# Editing a minibinder against 6-carboxy-5,6,7,8-tetrahydropterin synthase

An arginine on an alanine-rich helix marked the center of the site on the target, 6-carboxy-5,6,7,8-tetrahydropterin synthase. A 75-residue minibinder was modelled against this surface. All structures and binding outcomes were predictions, and none was checked by experiment.

Target sequence: MVPSSMTAPTAPRRDDSRGGRLDLTRPDIGFSAAHFSMIEGKSERLHGHNYRVALRAWGRVGEDGTLVDFGALKNALRAECAELDERVLLPGTSDTVTVRVDGDAVEAREATRRYVFPRDDVRILPIANTTCECLAAHLLARTRARLAELPVRLEVTVEELPGQSATMGE

Starting binder: GEDILKVTLYELDGNRVKATLYLDNGKVAEFEISKKVSKFFISTVKFYKKIGLTAKEIVAELRKEFKVKDVEEVN

The predicted pose of the binder on its target:
Amino acid sequence: MVPSSMTAPTAPRRDDSRGGRLDLTRPDIGFSAAHFSMIEGKSERLHGHNYRVALRAWGRVGEDGTLVDFGALKNALRAECAELDERVLLPGTSDTVTVRVDGDAVEAREATRRYVFPRDDVRILPIANTTCECLAAHLLARTRARLAELPVRLEVTVEELPGQSATMGE
Amino acid sequence: GEDILKVTLYELDGNRVKATLYLDNGKVAEFEISKKVSKFFISTVKFYKKIGLTAKEIVAELRKEFKVKDVEEVN
């Protein structure tokens, strides 16, 4: 039953009587990857993180008492994390890093550095920078595509180090 | 065929769209996707072409990302 707006204590708000949030924050969901970010026009040295990834979903509780199947959320997020796992992540839409696929290799070049990787070691992403915020936005877009018909609002958090994370939401 | 010549979107009932990729070998790949992600789908195809993926590789990546049609085609 949807409460009226007259039950709001101080200001109009959305009716939350049947709304809720599911948190998928399992510590075993994530990926290990190498990358470098562009900071103030200069690239970092290549390095890696054991990233942790969380997904949150907001929606209404259905007739069967469920908001959304946790299995569906988990499967989608794990599948997208697997695409990044054990890879060198490269920013395919960067204005400063040129990424080129050349047969069995991928070359990444910026003003002072050049990298060449086996093609299968690389994941080239449609993002301008491999920062936590860009990775979170990427995973959000990919996860939404897998869950396109699910009537929920999604939010993804990517943590590169304990206490250091970025969150992107719809 | 190594290239995608064009992509068309055809609106279906409700919030669904049929995306058709026309390959240079005369084959097509079809995806049924949410209208909500059709812009993202198109930009994803353009991105994969930009970084040098072949049509076969692009179709394989799209099947991973846009599961509804891939599940039906595999089965």
């Amino acid at each position: 039953m949807v409460p009226s707006s007259m039950t709001a204590p101080t200001a109009p708000r959305r009716d939350d009587s049947r709304g809720g949030r599911l948190d998928l924050t399992r510590p075993d969901i994530g990926f290990s990857a190498a990358h470098f970010s562009m900071i103030e026009g200069k690239s970092e040295r290549l390095h890696g993180h054991n990233y942790r990834v969380a997904l949150r979903a907001w929606g209404r509780v259905g007739e069967d008492g469920t908001l959304v199947d946790f299995g569906a959320l988990k499967n989608a997020l794990r599948a997208e994390c697997a695409e990044l796992d054990e890879r060198v992540l490269l920013p395919g839409t960067s204005d400063t890093v040129t990424v080129r696929v050349d047969g069995d290799a991928v070359e990444a070049r910026e003003a002072t550095r050049r990298y060449v990787f086996p093609r299968d070691d690389v994941r080239i992403l449609p993002i301008a920078n491999t920062t936590c915020e860009c990775l979170a936005a990427h995973l959000l877009a990919r996860t939404r595509a897998r869950l396109a018909e699910l009537p929920v609002r999604l939010e993804v958090t990517v943590e590169e180090l304990p206490g250091q994370s970025a969150t992107m939401g719809e | 065929g190594e290239d995608i010549l064009k992509v068309t979107l055809y609106e279906l009932d409700g919030n669904r769209v049929k995306a058709t990729l026309y390959l240079d070998n005369g084959k097509v790949a079809e995806f049924e996707i949410s209208k909500k992600v059709s812009k993202f789908f198109i930009s994803t195809v353009k991105f994969y072409k930009k970084i040098g993926l072949t049509a076969k590789e692009i179709v394989a990546e799209l099947r991973k990302e846009f599961k509804v049609k891939d599940v039906e085609e595999v089965n």

In the starting model, the binder's first helix reached the target's Gly92–Thr93 loop and Ile124–Pro126 stretch. Both binder helices met the target segment from Ala141 to Glu149. Each step edited the reference, meaning the best design so far, and was compared with it. Edited positions always belong to the binder.

## 1. p.Lys50Tyr

Lys50, in the first helix, hydrogen-bonded to the backbone of target Gly92. Tyrosine was computed to be strongly unfavorable and was discarded. The variant could not be placed reliably, so its contacts were unknown. A rigid ring may fit beside this loop less easily than a flexible lysine.

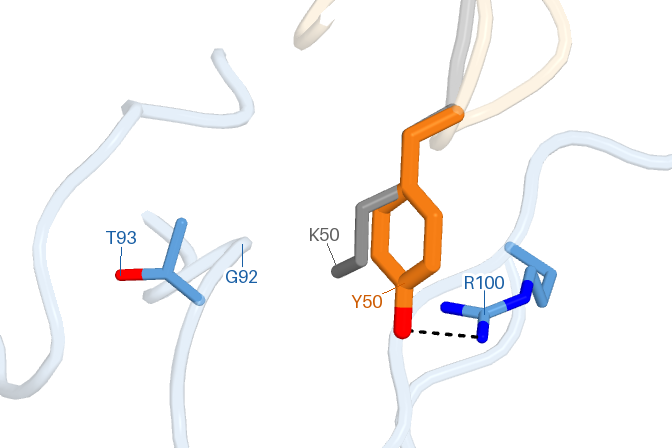
p.Lys50Tyr beside Gly92, Thr93 and Arg100, with the old side chain gray, the new one orange and target residues blue. Only one of the repeated predictions is pictured each time, with dashes for its possible hydrogen bonds; the discussion ignores those that don't recur across predictions.

## 2. p.Phe66Ile

Phe66, in the loop after the second helix, rested against target Ala145. The isoleucine variant was predicted to bind more weakly, and the reference stood. No dependable binding geometry emerged. A shorter, branched side chain may not replace the flat ring, although both are hydrophobic.

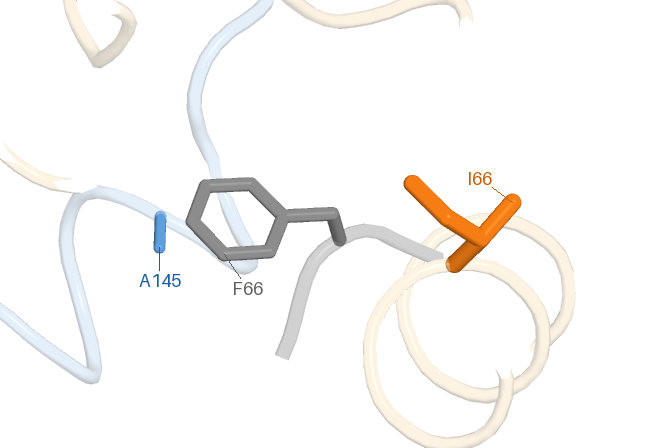
p.Phe66Ile beside target Ala145.

## 3. p.Glu65Gly

Glu65, at the end of the second helix, lay against target Arg142 and formed a salt bridge with it. The glycine variant was predicted to bind far more tightly and became the reference.

Gly65 only grazed target Arg142, Ala145 and Arg146, and binder Lys67 no longer sat near the like charge of Arg146. Removing the side chain may have let the binder settle against the target helix, a better fit that would outweigh the lost salt bridge.

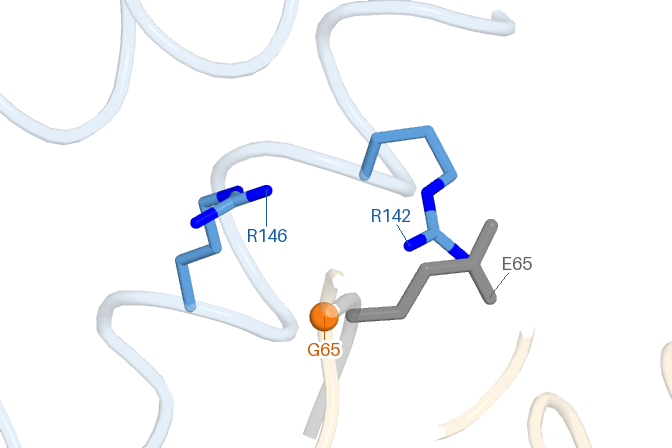
p.Glu65Gly beside target Arg142 and Arg146.

## 4. p.Ser34Leu

Ser34, on the third strand, touched target Ala148 and hydrogen-bonded to Glu149. Leucine was computed to be unfavorable and was not kept. It packed against both target residues but could not make the hydrogen bond. A bulky nonpolar group probably suited this charged edge poorly.

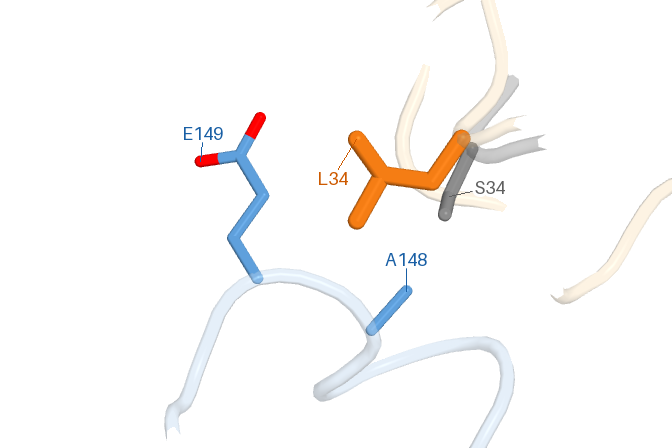
p.Ser34Leu beside target Ala148 and Glu149.

## 5. p.Leu53Glu

Leu53, in the loop between the helices, brushed target Arg119. Predicted binding was about the same with glutamate, so the reference was retained. Glu53 remained just as peripheral, and binder Glu57 lost its salt bridge to Arg119, suggesting that this pairing contributed little.

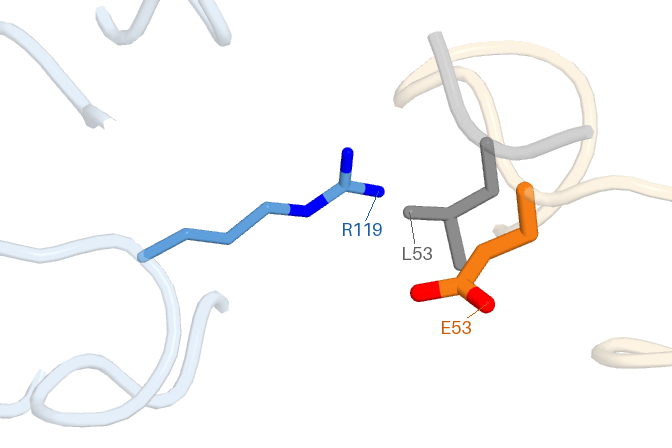
p.Leu53Glu beside target Arg119.

## 6. p.Ala19Val + p.Lys36Arg

Ala19, on the second strand, had no lasting contact with the target. Lys36, in the loop before the first helix, lay near the like charge of target Arg144. Together the edits were computed to be favorable, and both entered the reference.

Val19 stayed out of the interface. Arg36 remained near Arg144 but now packed against it and formed a salt bridge with target Glu170. Near target Arg123, binder Glu61 lost a salt bridge and binder Lys64 escaped a like-charge encounter. Arginine's reach and flat charged group offered a plausible explanation, but neither edit was tested alone.

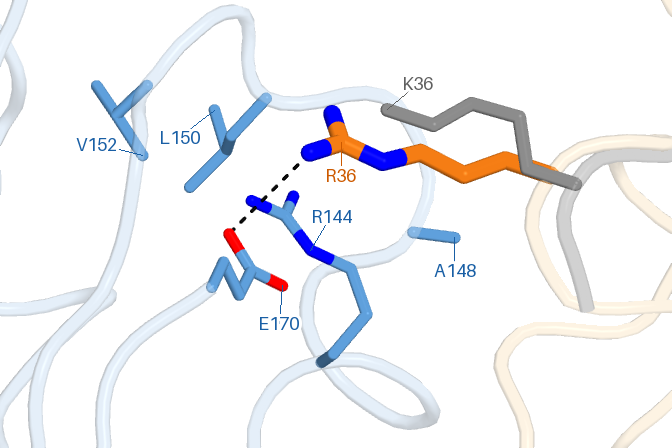
p.Lys36Arg among target Arg144, Ala148, Leu150, Val152 and Glu170.

## 7. p.Tyr10Glu + p.Asn15Lys

Neither Tyr10, on the first strand, nor Asn15, in the following loop, touched the target consistently. The pair was computed to be neutral and was left out. Glu10 made no steady contact, and Lys15 only skimmed target Glu149. Binder Ser34 regained a hydrogen bond to Glu149, which the reference by then lacked, with no evident benefit.

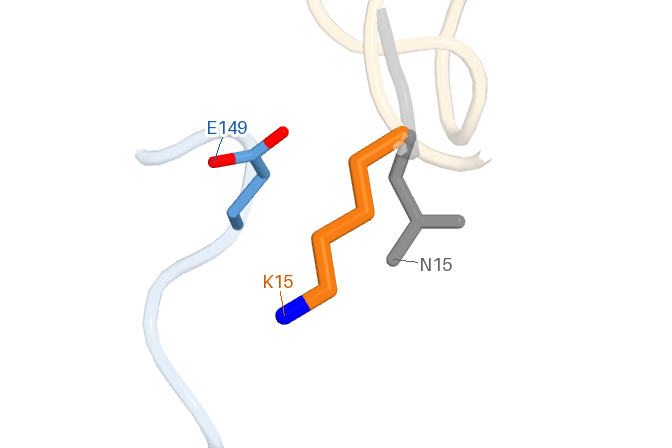
p.Asn15Lys beside target Glu149.

## 8. p.Ile51Leu + p.Lys64Glu

Ile51, in the first helix, packed against target Ile124. Lys64, in the second, formed a salt bridge with target Glu83 and a backbone hydrogen bond to Arg146. This variant was predicted to bind much more weakly and was rejected.

Leu51 still met Ile124, whereas Glu64 lost steady contact with the target. Binder Lys67 also lost a backbone hydrogen bond to target Ala145, although binder Arg36 gained one to the backbone of Leu150. The charge reversal seemed the likelier cause, but this step could not separate the edits.

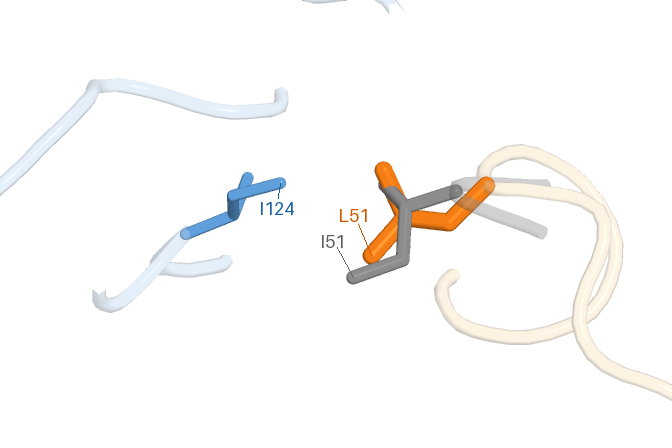
p.Ile51Leu beside target Ile124.

## 9. p.Phe40Leu + p.Arg63Lys

Phe40, in the first helix, covered target Ala141, Arg142 and Ala145, while Arg63, in the second, had no stable partner on the target. Predicted binding hardly moved, and neither edit was adopted. Leu40 packed only against Ala141, and Lys63 remained unengaged. A smaller hydrophobic residue apparently sufficed at position 40.

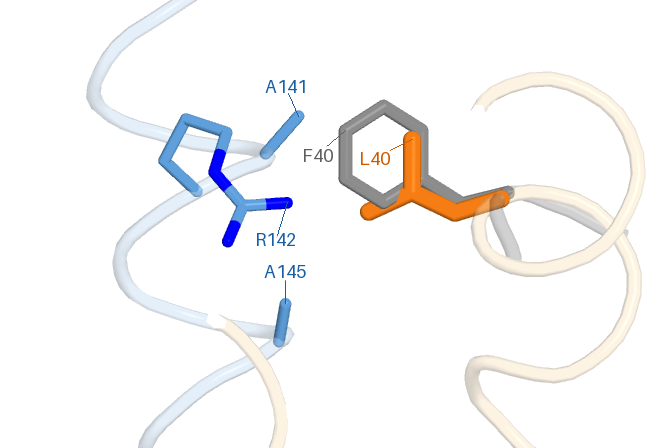
p.Phe40Leu beside target Ala141, Arg142 and Ala145.

## 10. p.Tyr10Glu + p.Asp13Ser

Tyr10 and Asp13 both lay on the first strand, outside the interface. The computed effect was negligible, leaving the reference in place. Neither replacement engaged the target, which probably explained the result. The hydrogen bond from binder Ser34 to target Glu149 reappeared, again without a predicted gain.

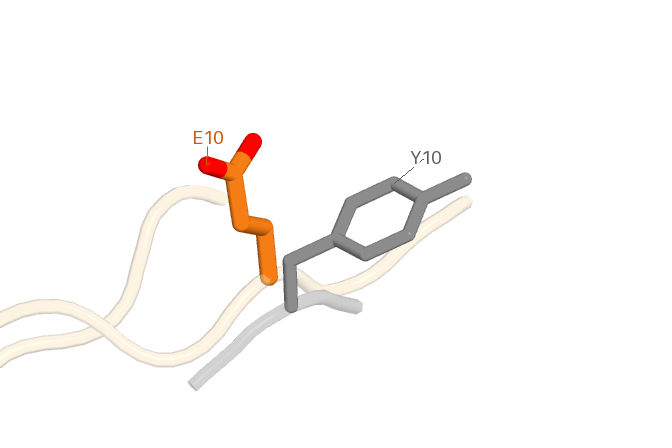
p.Tyr10Glu, with no target residue close enough to draw.

## 11. p.Ser34Val + p.Phe47Asp

Ser34 now only grazed target Ala148. Phe47, in the first helix, nestled among target Gly92, Thr93, Ile124, Leu125 and Pro126. The combination was computed to be highly unfavorable and was dropped.

The model gave no trustworthy placement of the binder. Putting a carboxylate into a largely nonpolar patch was probably costly, although valine may also have contributed.

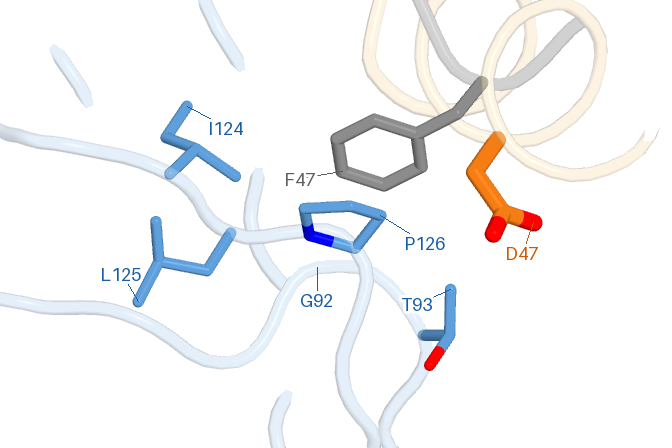
p.Phe47Asp among target Gly92, Thr93, Ile124, Leu125 and Pro126.

## 12. p.Asn15Lys + p.Asp70Ile

Asn15 and Asp70 were loop residues without persistent target contacts. The variant was predicted to bind about as tightly as the reference, which was kept. Lys15 marginally reached target Glu149, binder Ser34 hydrogen-bonded to that glutamate, and Ile70 stayed clear of the target. The added hydrophobic group seemingly had no target surface to cover.

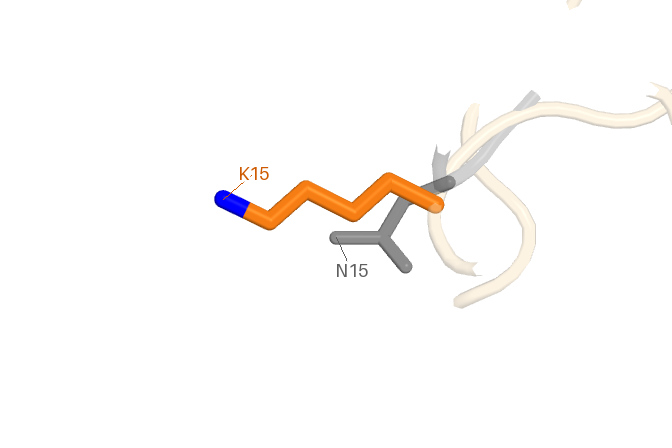
p.Asn15Lys, with no target residue near enough to appear.

## 13. p.Asn15Lys + p.Val28Lys

Like Asn15, Val28 on the third strand made no regular contact with the target. Introducing both lysines was computed to be neutral, and the reference did not change. Lys15 again brushed target Glu149, while Lys28 found no target partner. Extra positive charge outside the main interface appeared to offer little.

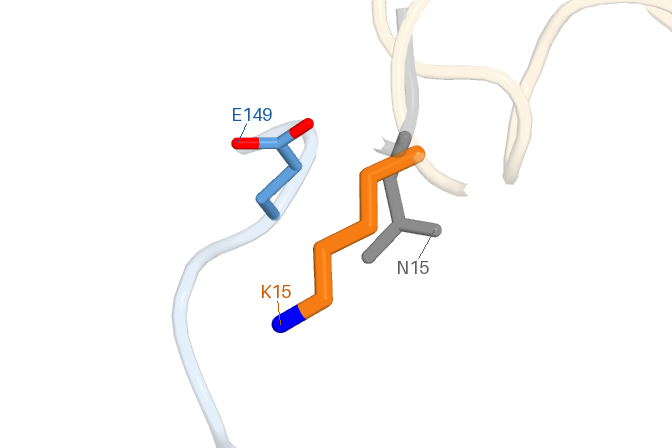
p.Asn15Lys near target Glu149.

## 14. p.Ser34Ala

Ser34 was in slight contact with target Ala148. Alanine left predicted binding essentially unchanged and was not carried forward. Ala34 packed against target Glu149. The hydroxyl thus appeared dispensable in this reference, and the earlier penalty for leucine may have reflected mainly its size.

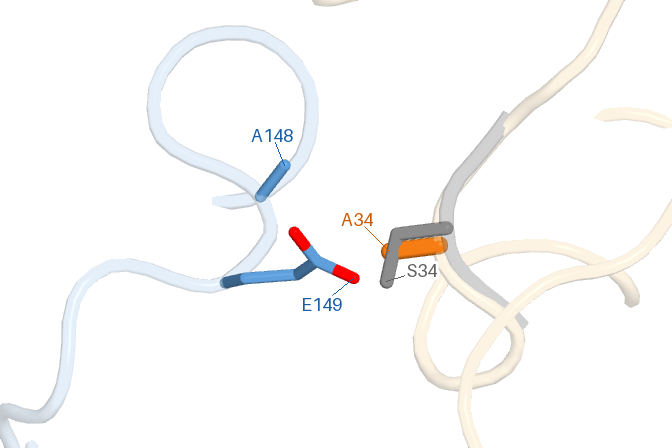
p.Ser34Ala beside target Ala148 and Glu149.

## 15. p.Phe47Asn

The ring of Phe47 bridged the target's Gly92–Thr93 loop and Ile124–Pro126 stretch. With asparagine, the binder was predicted to bind far more weakly, and phenylalanine stayed. Asn47 retained only the contact with Pro126. Since this lone, uncharged replacement was so costly, loss of the large nonpolar surface could also account for step 11.

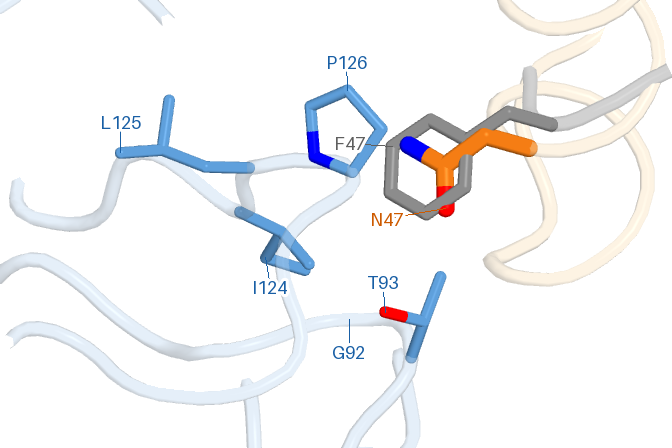
p.Phe47Asn among target Gly92, Thr93, Ile124, Leu125 and Pro126.

## 16. p.Lys50Phe + p.Lys67Glu

Lys50 now made only light contact with target Gly92. Lys67, in the loop after the second helix, packed against target Ala148 and shared a backbone-to-backbone hydrogen bond with Ala145. The pair was computed to be very unfavorable and was set aside.

The bound arrangement was too uncertain to interpret. The result echoed the aromatic edit in step 1, but a new negative charge near target Glu149 could also have mattered.

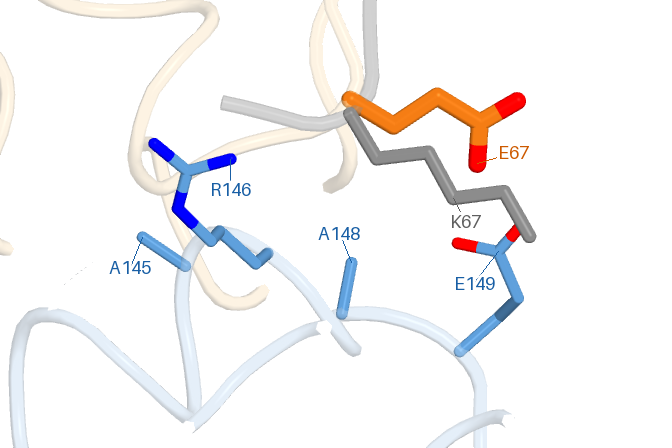
p.Lys67Glu laid onto the earlier design's pose, beside target Ala145, Arg146, Ala148 and Glu149.

## 17. p.Lys64Glu

Lys64 paired with target Glu83 while its backbone hydrogen-bonded to target Arg146. Glutamate alone was computed to be strongly unfavorable, so the reference held.

Glu64 made neither interaction and faced the like charge of Glu83. Binder Lys67 again lost its bond to target Ala145. Elsewhere, binder Arg36 gained hydrogen bonds to the backbone of target Ala148 and Leu150, binder Val37 packed against Ala148, and binder Glu61 no longer lay near Glu83. These changes evidently did not compensate. The charge reversal was enough to explain step 8, leaving the effect of p.Ile51Leu unresolved.

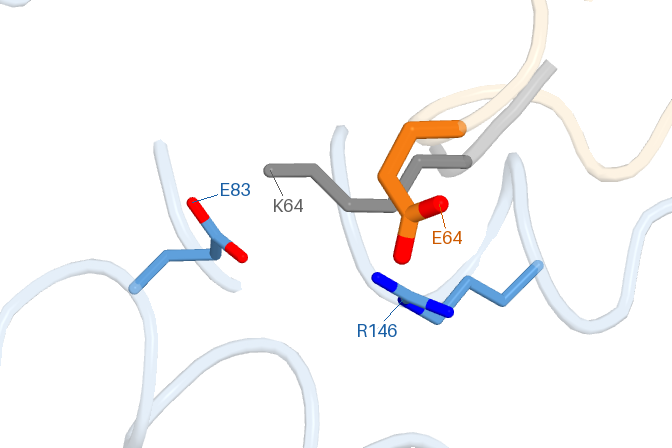
p.Lys64Glu beside target Glu83 and Arg146.

## The final design and what the target favored

The best design came from step 6 and carried p.Ala19Val + p.Lys36Arg + p.Glu65Gly. Its interface was confidently modelled, and it was predicted to bind far more tightly than the starting binder.

Final binder: GEDILKVTLYELDGNRVKVTLYLDNGKVAEFEISKRVSKFFISTVKFYKKIGLTAKEIVAELRKGFKVKDVEEVN

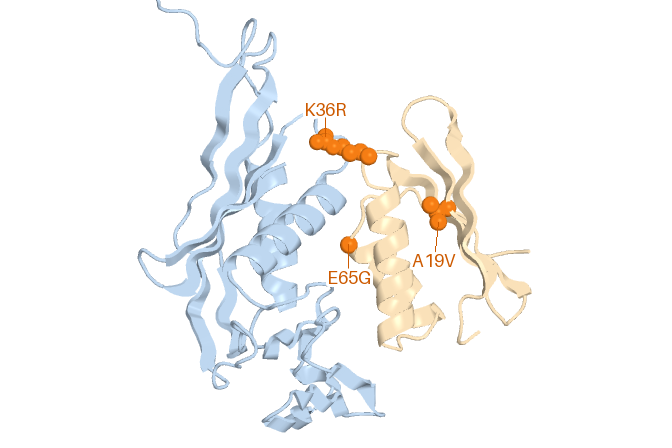
The final complex, with the target pale blue, the binder pale orange and side chains that differ from the start shown as orange spheres.

The predictions favored a large nonpolar ring at binder position 47, against target Gly92, Thr93 and Ile124–Pro126, and a positive side chain at 64, opposite target Glu83. Along the target helix, they favored glycine at 65, whose backbone hydrogen-bonded to Arg142 in the final model, and phenylalanine at 66, against Ala145. Arginine at 36, reaching target Glu170, was supported only together with valine at 19. Binder position 40 accepted phenylalanine or leucine, and 34 accepted the small serine or alanine.

The predictions argued against small polar residues at 47, negative charge at 64, aromatic rings at 50, isoleucine at 66 and bulk at 34. Charge edits at the margins made little computed difference. Overall, the models favored a binder that covered the nonpolar patch, matched the charge of target Glu83 with an opposite one and left room for its own backbone to meet the target helix.